# Fitting a minibinder to a Roadblock/LAMTOR2 domain

The site on this bacterial Roadblock/LAMTOR2 domain-containing protein posed a problem of mixed chemistry. Hydrophobic side chains lay across a helix, a loop and a strand, interspersed with charged residues and polar backbone groups. A binder has to cover such a surface without crowding it, and supply partners for any polar groups it cuts off from water.

Target sequence: MVNETKSGAEILLGILNQMNQDANFPMSVLTDKEGLPIASAFSNGADPEKQSAVVAFLQKTAVQVSKQLGMDEIDEISFSYVDGQHLICRPFNIDSNRLILAIIVADREQSYRRITNRALAEIRNIWN

Starting minibinder, 83 residues: MNASGVSGNAAAVVLFLLSAEMAELGLDERLIEEVLDRIERRNPDDPDVRRAVRFLKRNLDAVKKILPELVEEYAEIYRRYGQ

Modelled complex:
């Protein structure tokens, strides 16, 4: 029997890399709700563990806004950096697991939803 | 969005920024409104941020109750990954 040579993490990295290449995203990370990075793809200088923790914390503030301040559940969060880049966090569920796909978009007017939807579908296929 | 036109996304982001700033300054409830004003001034072209800042100010009692845990959690992230 010949084993696949790629781990689940390597396959996920491939999905993130292809998404970044197609959309010209400088960085993407897939993390769990506790901030543990599952996969990350970046051009340079990134700290994926720190980014995953920040992404998870941002999701926690979204939960607090919904639960404690009476707002509707938040589907997507975006965050603008000083240099004009935007972090987009898209939480999603696979079975009983809550995950977050986060990307950096270099141009605030760039459409990202269709290509991130494609990546999410590819990720779901691996998980199932 | 809620009935008041406040973006939940913007409210979550402003709460994130508030938590981060308070973690750096040390949590002091007397400074919450000043920090919120600072966040608004840093984002002058974003009406969603302005509305979110005003929303958090209107709900200051709730913000005060949830902020200590958020500040502590942010501080832990910084100690763990920012050193």
């Amino acid at each position: 029997m010949v084993n696949e040579t790629k781990s689940g993490a390597e396959i996920l990295l491939g999905i993130l890399n292809q998404m970044n290449q197609d959309a010209n995203f400088p960085m993407s990370v897939l993390t769990d709700k506790e901030g543990l990075p599952i996969a990350s793809a970046f051009s340079n200088g990134a700290d994926p563990e720190k980014q995953s923790a920040v992404v998870a914390f941002l999701q926690k503030t979204a939960v607090q806004v919904s639960k404690q301040l009476g707002m509707d559940e938040i589907d997507e969060i975006s965050f603008s950096y000083v240099d004009g880049q935007h972090l987009i966090c898209r939480p999603f569920n696979i079975d009983s697991n809550r995950l977050i796909l986060a990307i950096i978009v270099a141009d605030r007017e760039q459409s990202y939803r269709r290509i991130t939807n494609r990546a999410l579908a590819e990720i779901r296929n691996i998980w199932n | 969005m809620n009935a008041s036109g406040v973006s939940g996304n913007a409210a979550a982001v402003v709460l994130f920024l508030l938590s981060a700033e308070m973690a750096e300054l040390g949590l002091d409830e007397r400074l919450i409104e000043e920090v919120l004003d600072r966040i608004e001034r840093r984002n002058p072209d974003d009406p969603d941020v302005r509305r979110a800042v005003r929303f958090l100010k209107r709900n200051l009692d709730a913000v005060k109750k949830i902020l200590p845990e958020l500040v502590e959690e942010y501080a832990e992230i910084y100690r763990r990954y920012g050193q």

All structures and binding outcomes described here were computed, not measured.

In the starting model, the binder's helix 1 lay against the target's helix and reached its strand at I77, S78 and F79. Helix 3 met the target's L69 and M71, while helix 4 followed the target's helix from E49 to Q68. Each design was made from, and compared with, the best one so far, called the template.

Design 1. The binder substitutions G8P, P47E and Q83N together ranked far lower than the starting template. G8 in helix 1 had only grazed the target's V65, M71 and I74, and the other two positions had made no consistent contact. The variant could not be placed reliably on the target, so contacts did not explain the drop or single out a cause.

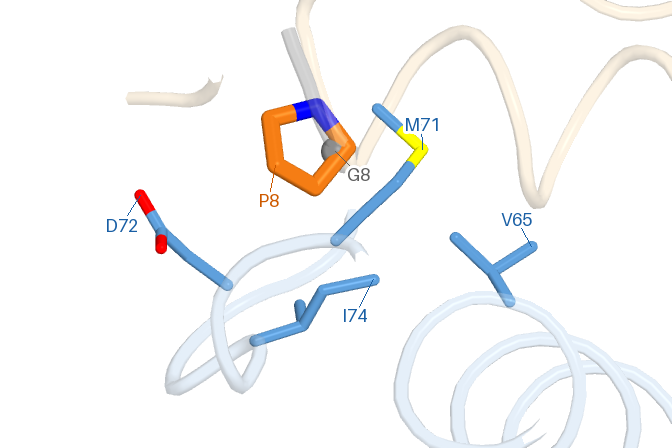
G8P near the target's V65, M71 and I74, with the old side chain in gray, the new one in orange and target residues in blue. These views use one predicted model apiece and draw its polar contacts as dashes; only those that persist from model to model count as bonds in the text.

Design 2. For S7E, A12S and I77Y, the predicted effect was strongly negative. The binder's A12 had sat against the target's A62, with a backbone hydrogen bond to T61. Binder I77 had covered the target's A53 and F57, while S7 had brushed M71. No dependable binding arrangement emerged. A buried hydroxyl at position 12 or an oversized ring at 77 could have been responsible, but neither was tested alone.

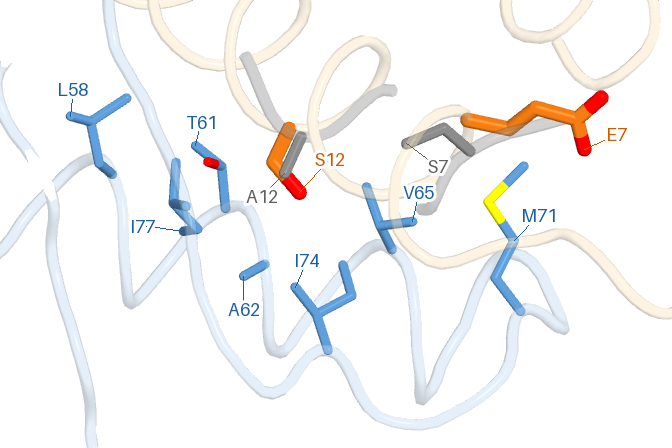
A12S and S7E, with target residues including T61, A62 and M71.

Design 3. Combining A11Q, F55Q and E73L gave a binder that underperformed in silico by a wide margin. A11 had rested on the target's V65, and F55 in helix 3 on its L69 and M71. E73 in helix 4 had touched the target's F57 and formed a salt bridge with K60. The substitutions made two nonpolar contacts polar and removed a paired charge, any of which might explain why the binder's placement became uncertain.

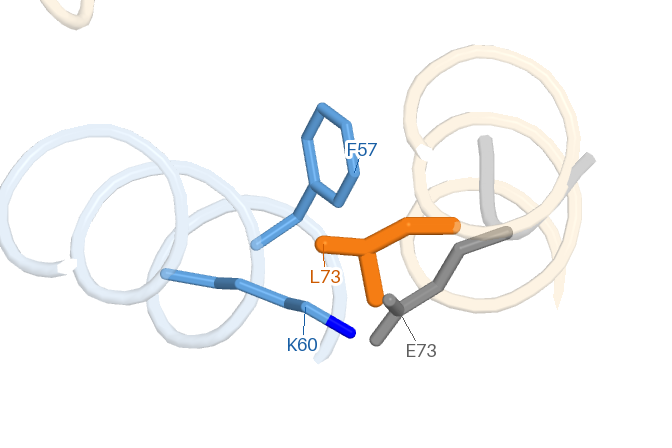
E73L laid onto the template's pose, beside the target's F57 and K60.

Design 4. With M1Y, A11K and F55I, the binder ranked far lower and had no well-defined position on the target. M1 had made only glancing contact with the target's D72. Lysine brought a long, charged side chain to the spot facing the target's V65, and isoleucine offered less reach than phenylalanine toward L69 and M71. Either could have spoiled the fit to this hydrophobic patch.

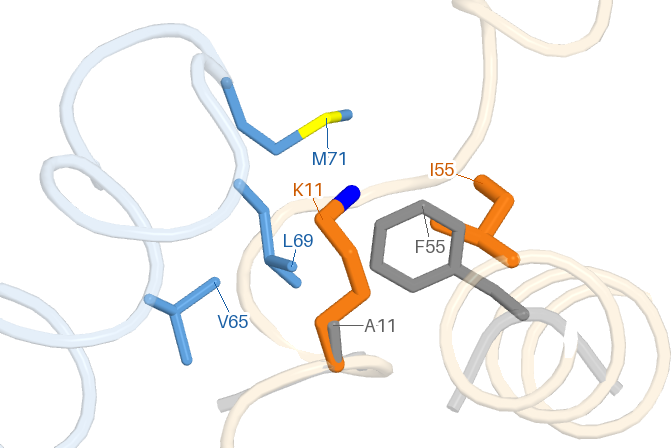
A11K and F55I with the target's V65, L69 and M71.

Design 5. Three substitutions in helix 4, E69M, E73Y and Y81E, had a negative predicted effect. M69 gained a contact with the target's Q64. Y73 lay against the target's A56, F57 and K60 and hydrogen-bonded to the backbone of E34, but gave up the salt bridge. E81 lost the tyrosine's contacts with target K50 and A53, keeping only the like-charged E49. Nearby packing shifted too. Poorer charge pairing may have outweighed the new contacts.

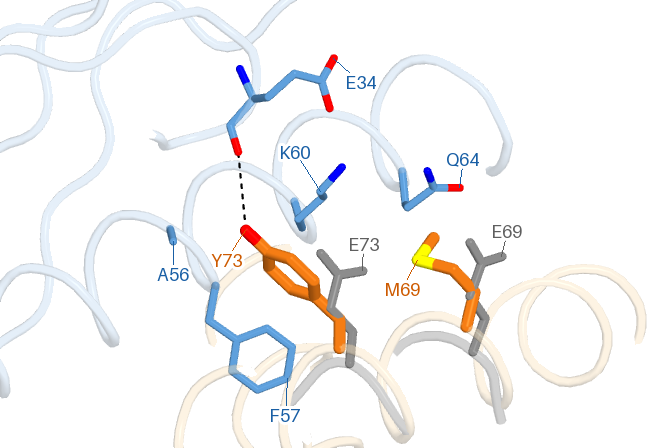
E73Y and E69M with the target's E34, A56, F57, K60 and Q64.

Design 6. The set P47E, R51K and E73D ranked far below the template. Positions 47 and 51 had no lasting contact with the target before or after. D73 still touched the target's F57 but no longer paired with K60, and the backbone hydrogen bond from A12 to the target's T61 also disappeared. Aspartate, one carbon shorter than glutamate, probably lacked the necessary reach, although the two helix 3 substitutions may have contributed.

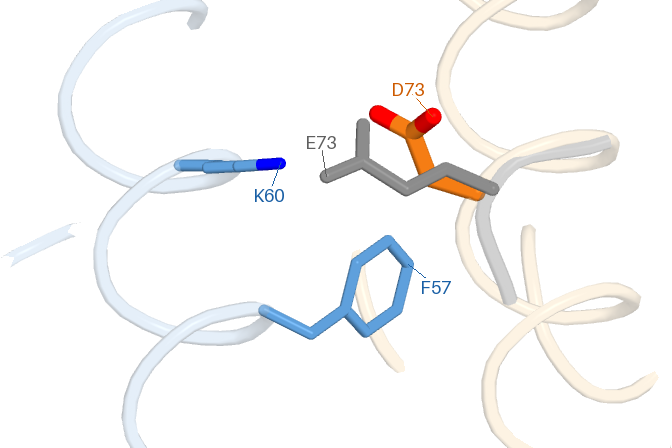
E73D next to the target's F57 and K60.

Design 7. A binder carrying G8P, L56M and Q83N outperformed the starting design in silico and became the template. Where glycine had hardly met the target, P8 nestled against its M71 and I74. Binder A3 and A11 also gained contacts with M71, and M1 with L69. Position 56 still only skimmed the target's L69, and 83 stayed unengaged. Proline can suit the start of a helix, and here it added nonpolar surface. Yet G8P and Q83N had also appeared in design 1, so the accompanying substitution, L56M rather than P47E, evidently mattered in a way the contacts did not reveal.

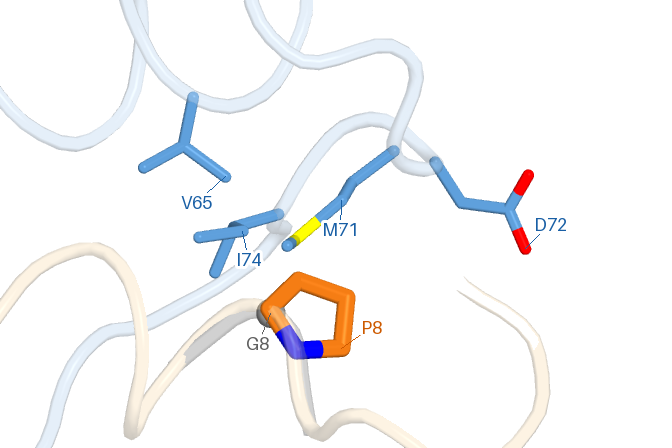
G8P with the target's V65, M71, D72 and I74.

Design 8. The predicted effect of N9R, F55M and A62R on the new template was strongly negative. N9 had leaned on the target's I77 and hydrogen-bonded to the backbone of S78, whereas R9 merely grazed I74 and E76. M55 kept little of the phenylalanine's packing. R62 did reach the target's L69 and bond to the backbone of Q68, but that apparently could not offset losses at the other two positions.

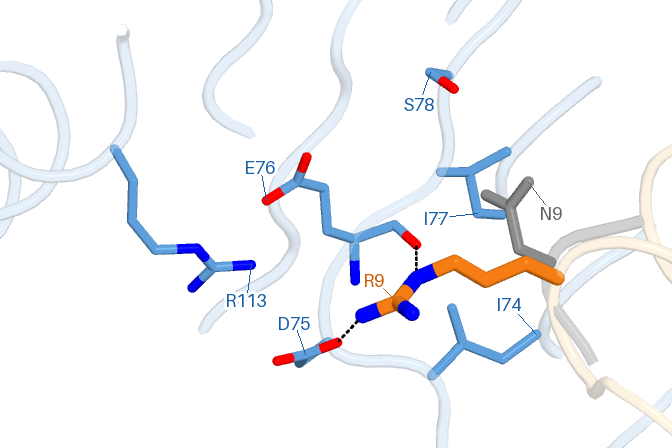
N9R with target residues including I74, E76, I77 and S78.

Design 9. V13M alone ranked lower than the template. Both side chains reached from helix 1 to the target's F79, and N9 even gained a hydrogen bond to the backbone of the target's E76. The contacts left the decline unexplained, though a longer, more flexible methionine may have fitted less neatly than valine.

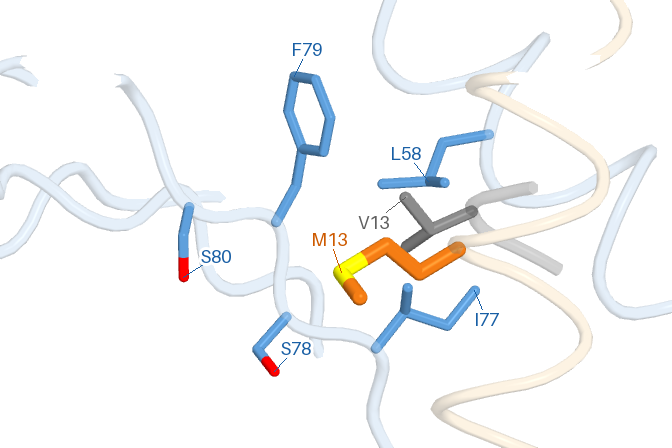
V13M near the target's L58, I77, S78 and F79.

Design 10. A12H underperformed severely in silico. Alanine had tucked against the target's A62, close enough for its backbone to bond with T61. With histidine there was no convincing model of the complex, most likely because the ring could not fit where the two helices approached so closely.

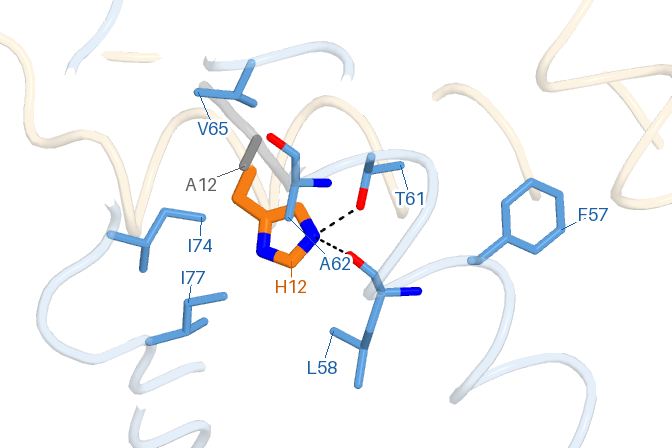
A12H among target residues including L58, T61, A62 and V65.

Design 11. At the neighboring position, A11Y had a large negative predicted effect. The alanine had fitted against the target's V65 and M71, and the tyrosine variant could not be positioned with confidence. Designs with glutamine or lysine here had fared similarly, albeit alongside other substitutions. All three residues are much larger than alanine, which suggested limited room.

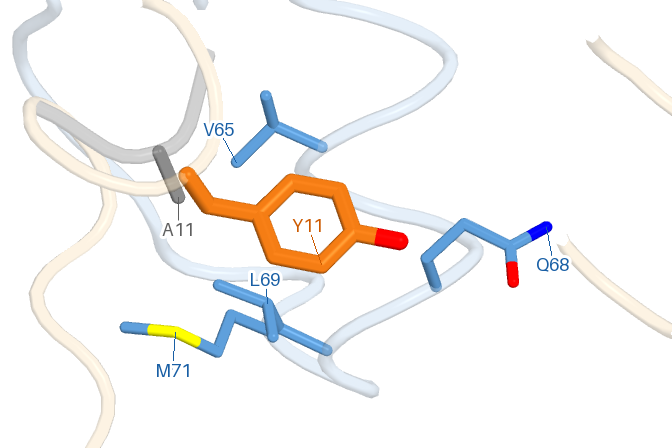
A11Y with the target's V65, Q68, L69 and M71.

Design 12. Y74M ranked higher and was carried forward into the template. Tyrosine and methionine both lay against the target's F57 from helix 4, and no contacts changed elsewhere, so the gain had no obvious structural cause. A flexible, nonpolar methionine may simply have conformed better to the phenyl ring.

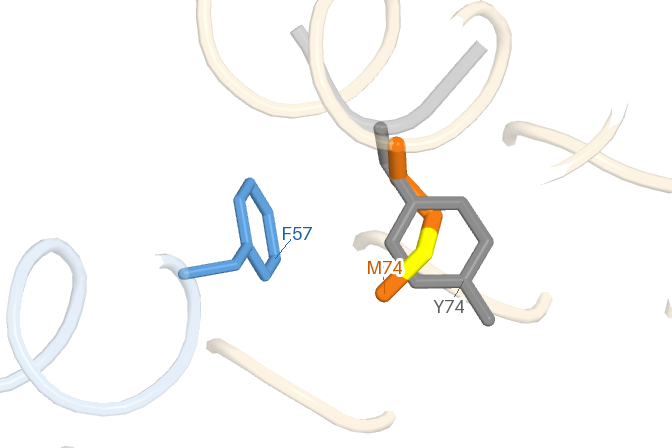
Y74M beside the target's F57.

Design 13. With N9L, the design fell far lower in the ranking. Asparagine had contacted the target's I77 and bonded to the backbone of S78, while the leucine variant had no trustworthy placement. Leucine is similar in size, but its side chain cannot form hydrogen bonds, which pointed to a need for polar chemistry beside the strand.

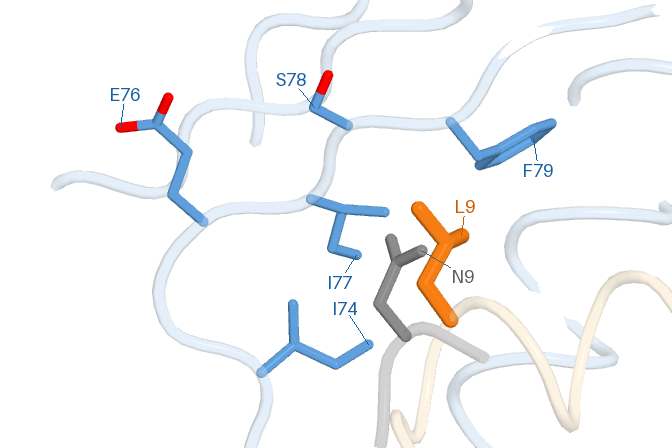
N9L near the target's E76, I77, S78 and F79.

Design 14. P8Y greatly underperformed the template in silico. Tyrosine kept proline's contacts with the target's M71 and I74, spread onto its A62, V65, S66, E73 and I77, and hydrogen-bonded to the backbone of that A62. Meanwhile the binder's N-terminal contacts shifted: M1 and A3 let go of the target, and N2 met M71. The broader contact did not explain the result; accommodating the ring or losing proline's rigidity may have carried a cost.

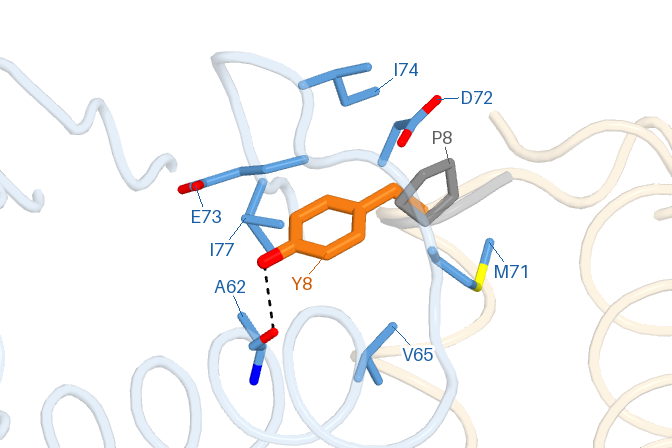
P8Y with target residues including A62, V65, M71 and I74.

Design 15. For N9S, the predicted effect was sharply negative. Serine only skirted the target's I74, E76, I77 and S78, without asparagine's hydrogen bond to the S78 backbone, and binder M1 lost its contact with the target's L69. Taken with the arginine and leucine variants, this suggested that position 9 needed a polar group at a particular distance from the helix.

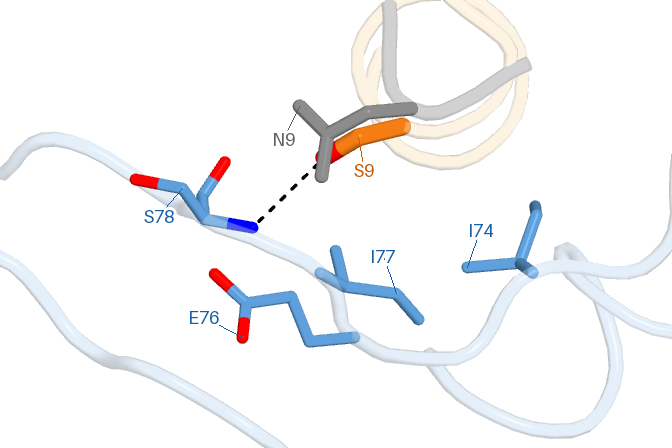
N9S with the target's I74, E76, I77 and S78.

Design 16. The helix 1 substitution L15N ranked much lower than the template. Asparagine kept leucine's contact with the target's T61 and added V65, while binder M1 and A3 lost their contacts with L69 and M71. Burying an amide beside valine is costly, and asparagine favors helices less than leucine does, so either property could have caused the drop.

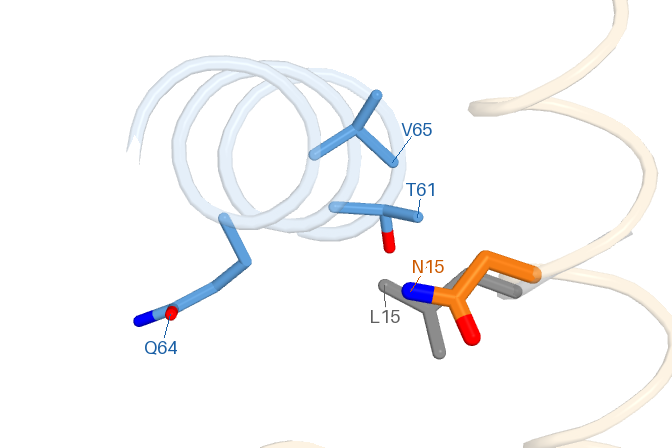
L15N beside the target's T61, Q64 and V65.

The best overall was design 12, which carried G8P, L56M, Y74M and Q83N. It ranked far higher than the starting binder, and its interface was predicted with confidence.

Final sequence: MNASGVSPNAAAVVLFLLSAEMAELGLDERLIEEVLDRIERRNPDDPDVRRAVRFMKRNLDAVKKILPELVEEMAEIYRRYGN

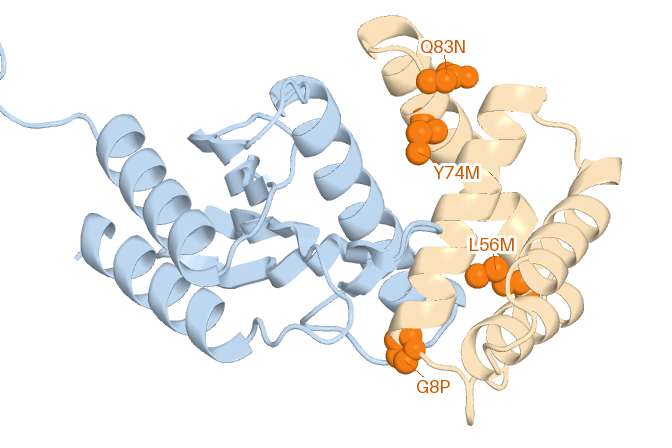
The final complex, with the target in pale blue, the binder in pale orange and side chains that differ from the start as orange spheres.

For this target, the predictions favored a closely fitted helix 1. That meant alanines at binder positions 11 and 12 against the target's helix, asparagine at 9 to bond with the target's S78 backbone, compact valine at 13 and nonpolar leucine at 15. Proline at 8 met the target's M71 and I74 and was preferred to tyrosine. Binder F16 covered the target's V54, F57, L58 and F79, with L17 also on F79, though neither binder residue was varied.

Elsewhere, the favored design surrounded the target's F57 with binder L70, M74 and I77, and methionine was preferred to tyrosine at 74. It also kept F55 over the target's L69 and M71, E73 paired with K60, and Y81 across E49, K50 and A53, although these three were only ever changed in combinations. The predictions argued against bulk at 11 and 12, a polar amide at 15, and giving up the hydrogen bond at 9 or, less certainly, the salt bridge at 73. Extra contacts alone were no guarantee of better predicted binding.